# A nanobody against an archaeal DsrE family protein

The site on this archaeal DsrE family protein posed a problem of mixed chemistry. Acidic side chains lay among lysines, polar groups and exposed nonpolar residues, so a binder had to cover greasy surface while accommodating charges of both signs.

Target sequence: MTSKVLVIIASGNPDKALAGMMYARNAIVHEWMEDVQVVFFGPSEELLSSNEQVAKSAAALADVTEPLACKYISDQQETSEDISGLGIGVKYVGTVVSNFIKEGYVPMVW

Starting nanobody (VHH): QVQLVESGGGLVQVGGSLRLSCVVSGSVSSLRFIGWYRQAPGKRREMVADITIGDIIDYAGSVKGRFTISRDNAKKTSYLQMNNVKPEDTGVYYCRLKYGLLYWGQGTQVTVSS

Co-folded model of the target and the binder:
Amino acid sequence: MTSKVLVIIASGNPDKALAGMMYARNAIVHEWMEDVQVVFFGPSEELLSSNEQVAKSAAALADVTEPLACKYISDQQETSEDISGLGIGVKYVGTVVSNFIKEGYVPMVW
Amino acid sequence: QVQLVESGGGLVQVGGSLRLSCVVSGSVSSLRFIGWYRQAPGKRREMVADITIGDIIDYAGSVKGRFTISRDNAKKTSYLQMNNVKPEDTGVYYCRLKYGLLYWGQGTQVTVSS
């Protein structure tokens, strides 16, 4: 039975992005899971540069883990520098997500 | 309690080599998500090298081919081999571990002189 989760925050809806980050941060801080990895992958990446509450929550998350964001999307949106400034690693995440799943991480999409 | 201690920093001439070590103590069974970061004066801390899921190693473009990250799980130690150093490699080098929480060392200074 695995206790490792991959939290994928994809939605362009700020309320969903905030909820996903809230779960991830709480799960990390309170040790609810053996490991929690966070990836911003989708419309949510624009929120990191355009929504103040989402950016603030992401920066707070970055204090306890290093979230990742998809470089392909952030380059197209011209948000890579803003996202990196929050403490989020900007990388090509397709293989990263796949490798987490292959190692038994349970994906949760928000 | 997890602690990371870097060592091996110092003064090195342009084109020279230096090997940094990061010793991890505490209840840690794996260094699978260990990495090295650096911060130059007035700049943001940046990734230099890290090991990610699937044992894939990622390097910053500016150090690729010159720096090598490695680890020894038995000794709970990560190494950063810095070859052919350049003045822009000057900065404080930090190791970072993701093991439930995110842990940082206190840093070791590397200064590249001509």

All structures and binding outcomes here were computational predictions, with no experiment behind them. Residues were numbered sequentially along each chain, not by an antibody scheme. Each mutant was built on, and compared with, the best design so far, called the reference.

## CDR2 and CDR3 at the polar surface

Introducing D58->N brought a decline in predicted binding. In CDR2, D58 had only grazed target K91, and the mutant could not be placed on the target with confidence. The amide kept the shape of aspartate but removed its charge, suggesting that even a loose attraction to the lysine mattered.

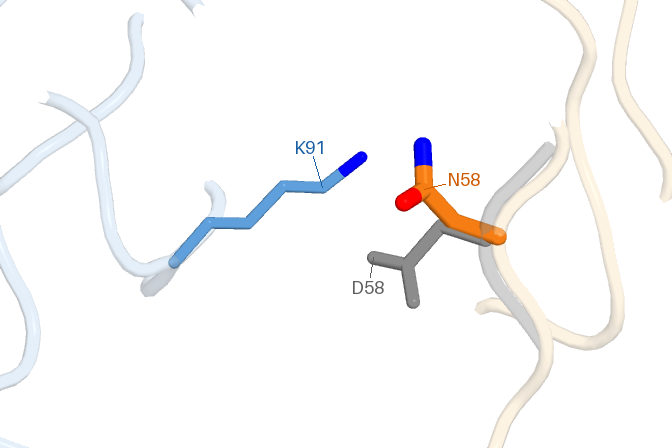
D58->N near target K91, overlaid on the reference pose, with the old side chain gray, the new one orange and target residues blue. The close-ups each come from a single predicted structure, whose polar contacts are dashed; the text follows the consensus of the predictions, so the two can differ.

The predicted affinity conferred by K98->N exceeded that of the reference. In CDR3, K98 had hydrogen-bonded to target Q37 and the backbone of E66, and lain against E66. N98 bonded to Q37 through both backbone and side chain, and also to target T65. Elsewhere, the binder's I53 backbone gained a hydrogen bond to target N99, and binder Y99 met and bonded to target E34. The short amide probably let the loop seat better, and this mutant became the reference.

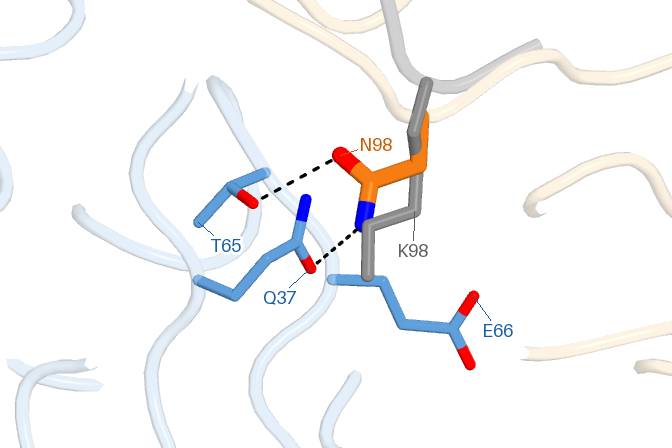
K98->N with target Q37, T65 and E66.

## CDR1 and CDR3 along the acidic loop

Relative to the reference, S29->N/Y99->W/G100->N seemed, in the model, to strongly disfavor complex formation. S29 in CDR1 had brushed target E34. In CDR3, Y99 had hydrogen-bonded to E34 and rested on E34 and D35, while the G100 backbone bonded to D35. No reliable pose remained. Larger side chains may have crowded this loop, but no single edit could be blamed.

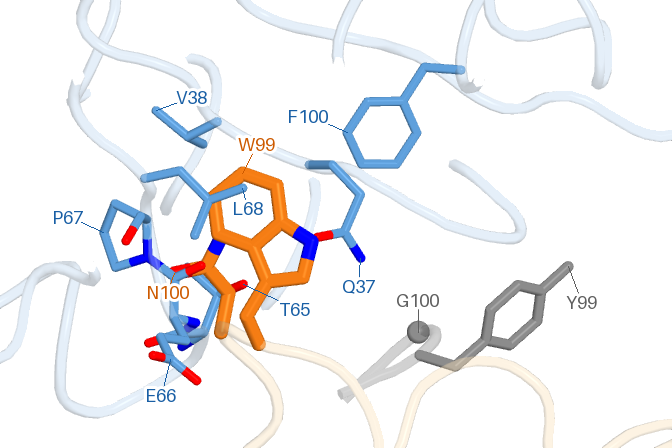
Y99->W and G100->N overlaid on the reference pose, near target Q37, T65, E66 and F100.

Bearing S29->G/R32->G/N98->H, the binder was predicted to bind much less strongly. Position 29 still only skimmed target E34. In CDR1, G32 gave up the arginine's salt bridge with target E103 and found no stable partner. H98 kept the hydrogen bond to target T65 and leaned on T65 and E66, but lost the bonds to Q37. These losses, or the flexibility of two new glycines, could each have contributed.

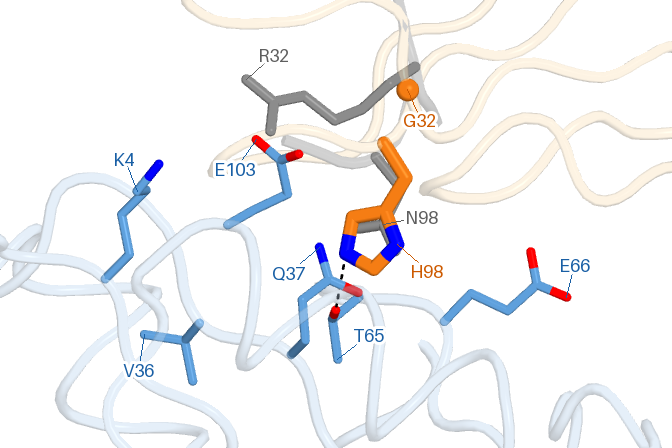
N98->H and R32->G with target K4, Q37, T65, E66 and E103.

## CDR2 and CDR1 around the target helix

Introducing I53->V gave no real shift in predicted binding, and the reference stood. Like isoleucine, this CDR2 valine sat against target V96, N99, F100 and E103 and kept the backbone hydrogen bond to N99. The extra carbon of isoleucine appeared dispensable.

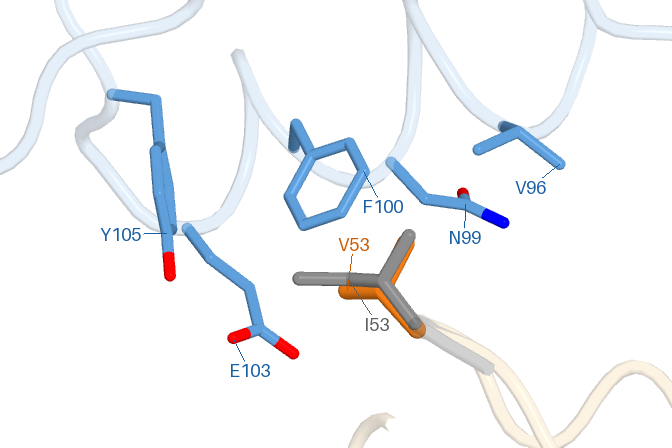
I53->V against target V96, N99, F100 and E103.

The computed affinity conferred by R32->K surpassed that of the reference. R32 had formed a salt bridge with target E103 but also lay close to the positive charge of target K4. K32 kept the bridge without that close approach, which probably eased repulsion. The edit was carried forward.

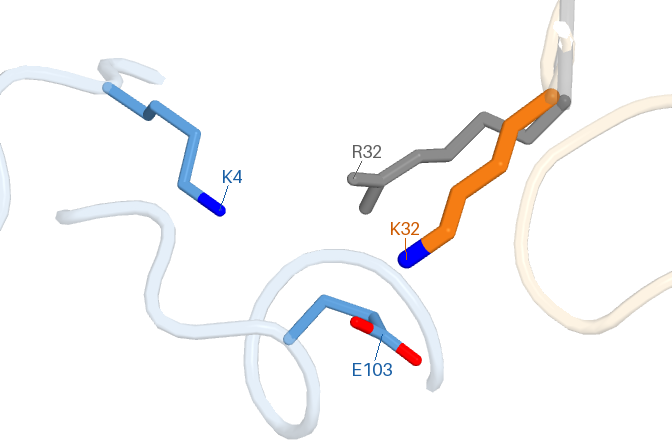
R32->K with target K4 and E103.

Compared with the reference, I57->T was predicted to disfavor complex formation. Neither side chain at this CDR2 position made a lasting target contact, and the only change was added packing between binder R96 and target E66. The contacts did not explain the decline.

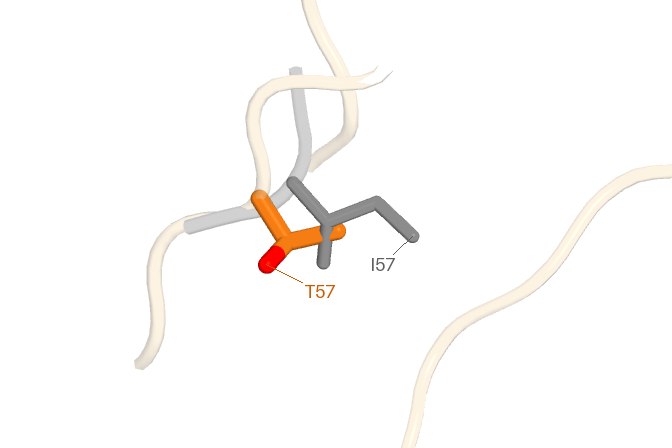
I57->T, with no target residue near enough to draw.

With I56->V, the binder was expected to bind with about unchanged strength, so the reference was retained. I56 in CDR2 had rested on target T95 and V96, whereas V56 merely brushed target N99. That packing seemed to contribute little.

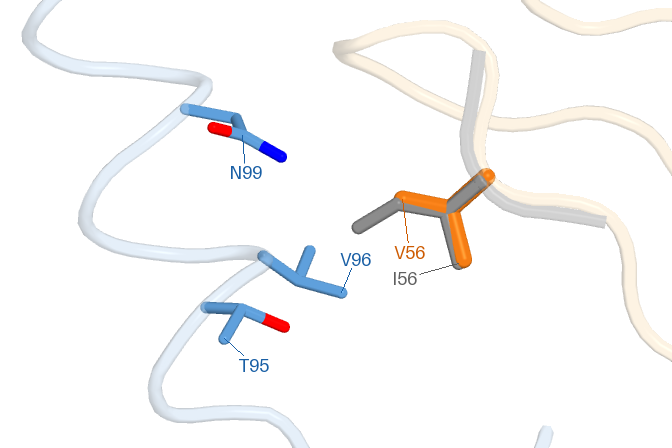
I56->V beside target T95, V96 and N99.

## The central strands and their flanks

Introducing D50->G/I56->V/L102->Q produced a steep decline in predicted binding. D50 in CDR2 had formed a salt bridge with target K91, despite lying near the like charge of E66. I56 had covered target T95 and V96, and L102 in CDR3 had covered target V64 and T65. The mutant had no dependable pose. Since I56->V alone was neutral, suspicion fell on the lost charge, the polar replacement for leucine, or both.

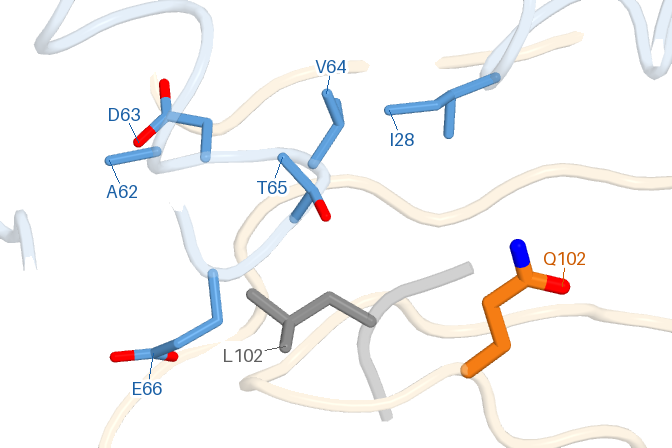
L102->Q near target D63, V64, T65 and E66.

The modelled affinity conferred by F33->W trailed that of the reference. In CDR1, F33 had lain against target F100, whereas W33 lay against E66 and L68. Binder S29 gained a hydrogen bond to target K4, K32 settled against target E103 and Y105, and D50 was no longer close to E66. However, the N98 backbone lost its bond to target Q37. The larger ring may have shifted the interface at a cost that these gains did not repay.

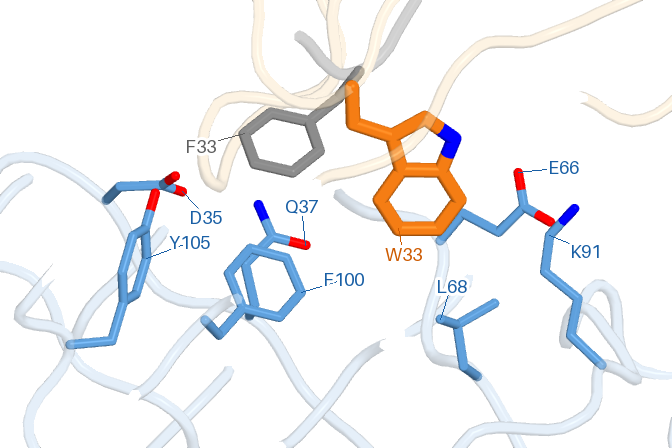
F33->W among target E66, L68 and F100.

Tried again on the current reference, D58->N seemed to heavily disfavor the modelled complex. By now D58 formed a salt bridge with target K91, and the neutral amide again left the pose uncertain. The larger penalty was consistent with removing a more developed charge pair.

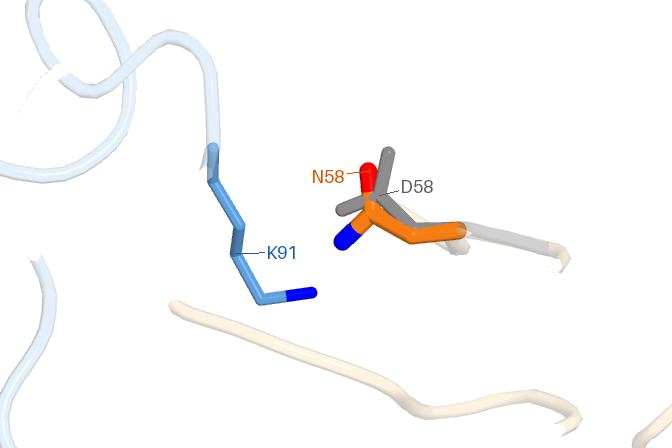
D58->N overlaid on the reference pose, beside target K91.

Bearing L102->I, the binder was computed to bind far less strongly. Leucine had fitted against target V64 and T65, but its isomer yielded no trustworthy pose. Hydrophobicity alone was apparently insufficient, and branching next to the backbone may have spoiled the fit.

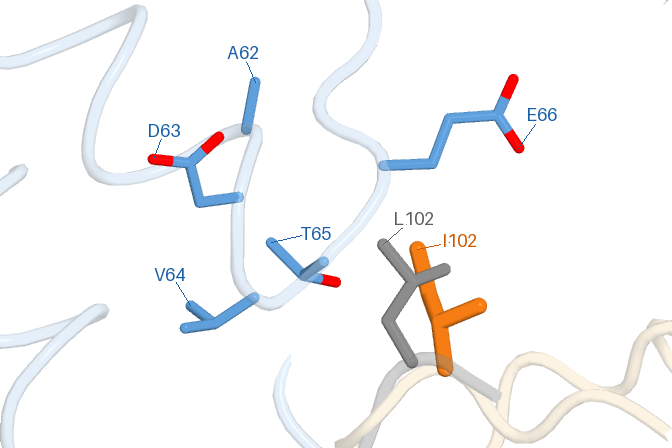
L102->I near target V64, T65 and E66.

## The surface from K91 to E103

Introducing K32->N/T52->L/I56->V gave an improvement in predicted binding. N32 surrendered the salt bridge with target E103 and made no steady contact. In CDR2, where T52 had hardly reached target K91 and V96, L52 packed against both, while V56 kept V96 but let go of T95. Binder D50 and D58 also settled against K91, and F33 against target E66. Leucine plausibly covered the valine and the lysine's hydrocarbon stem better, although no mutant isolated its effect. All three edits entered the reference.

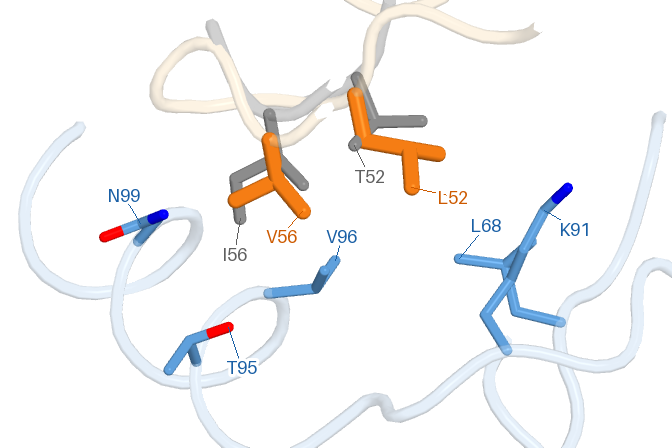
I56->V and T52->L with target K91, T95 and V96.

## Binder residues facing E34 and Y105

The predicted affinity conferred by Y99->D fell far below that of the reference. Tyrosine had hydrogen-bonded to target E34 and lain across E34 and D35, whereas the aspartate mutant had no well-defined pose. The edit removed the ring and brought a negative charge toward two carboxylates, both likely penalties.

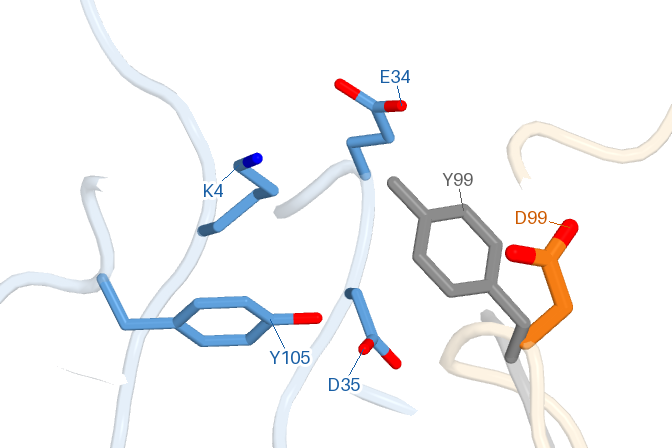
Y99->D overlaid on the reference pose, near target K4, E34, D35 and Y105.

Relative to the reference, I53->F appeared to disfavor the computed complex. I53 had contacted target N99, F100, E103 and Y105. F53 traded Y105 for V96 and lost the backbone hydrogen bond to N99. Binder S29 switched its hydrogen bond from target E34 to K4, N32 bonded to E103, and V56 met K91. Meanwhile, framework Y37 lost its bond to target E66, and D50 its packing with K91. The ring seemed too bulky for a spot that had accepted isoleucine and valine.

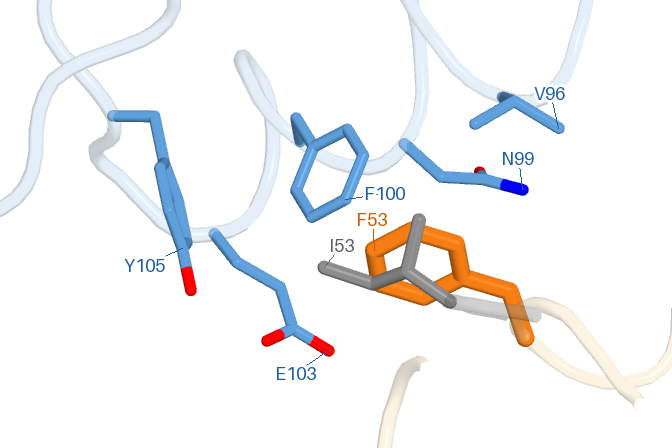
I53->F against target V96, N99, F100, E103 and Y105.

Carrying Y99->L, the binder was predicted to bind much more weakly. Leucine only skimmed target E34, D35 and Q37, without tyrosine's hydrogen bond. Binder F33 moved from target E66 to F100, D50 lost its packing with K91, and L52 lost V96. New backbone bonds from binder G100 to target T65 and from L102 to V64 did not compensate. With the aspartate result, this suggested that tyrosine's shape and hydroxyl helped position the binder.

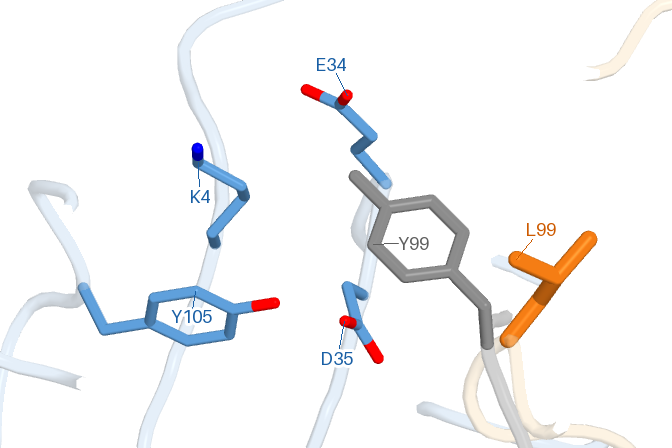
Y99->L near target K4, E34, D35 and Y105.

Against the reference, L52->E/Y99->F/G100->R was predicted to strongly disfavor complex formation. L52 had covered target K91 and V96, Y99 had bonded to target E34, and the G100 backbone to D35. The mutant could not be confidently positioned, even though glutamate faced a lysine and arginine an acidic region. Lost nonpolar cover, the missing hydroxyl and crowding at position 100 were all possible, inseparable causes.

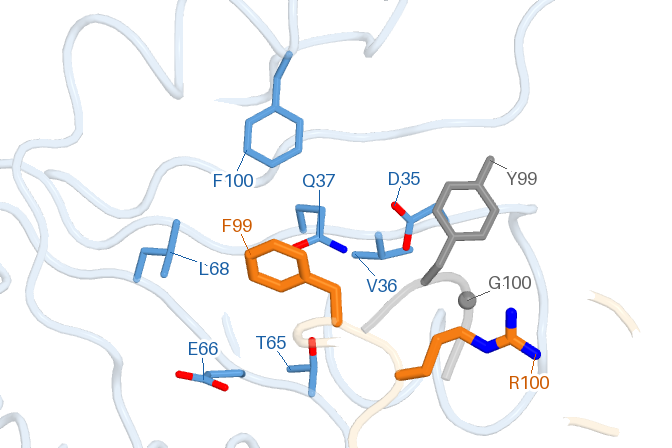
Y99->F and G100->R overlaid on the reference pose, near target D35, Q37, T65 and E66.

## The resulting design

The best design overall differed from the start by R32->N/T52->L/I56->V/K98->N, with position 32 having passed through lysine. It was predicted to bind far better than the starting nanobody, with a confidently modelled interface.

Final sequence: QVQLVESGGGLVQVGGSLRLSCVVSGSVSSLNFIGWYRQAPGKRREMVADILIGDVIDYAGSVKGRFTISRDNAKKTSYLQMNNVKPEDTGVYYCRLNYGLLYWGQGTQVTVSS

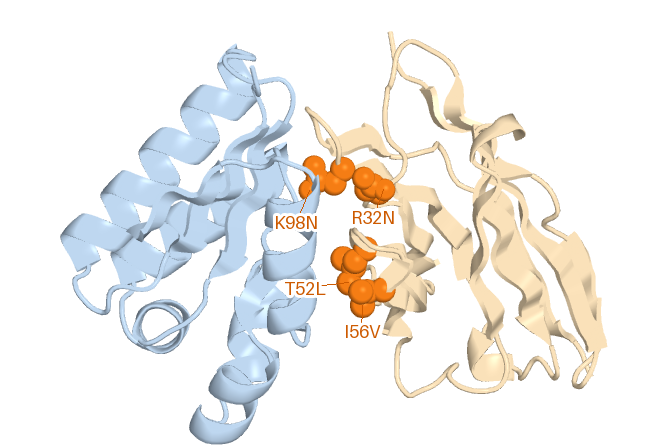
The whole final complex, with the target pale blue, the binder pale orange and side chains that differ from the start as orange spheres.

## What the target asked of a binder

In CDR3, the predictions favored a short amide at 98 for target Q37 and T65, tyrosine at 99 for target E34 and D35, and leucine at 102 against target V64 and T65. Binder G100 bonded to D35 through its backbone and was replaced only in combinations, which fared poorly.

In CDR2, they favored an acidic residue at 58 for target K91. The best design also paired D50 with that lysine and placed L52 over K91 and V96, though neither position was tested alone. Isoleucine or valine suited both 53 and 56 along the target helix. Binder F33 covered target E66 and L68, while Y37 and R96 supplied polar partners for E66. The salt bridge from position 32 to target E103 was not essential, and lysine there was preferred to arginine, probably because of target K4.

The predictions argued against neutralizing D58, putting aspartate or leucine at 99, enlarging 33 or 53 to bigger aromatic residues, and swapping L102 for isoleucine. They also disfavored threonine at 57, although that position made no steady contact with the target.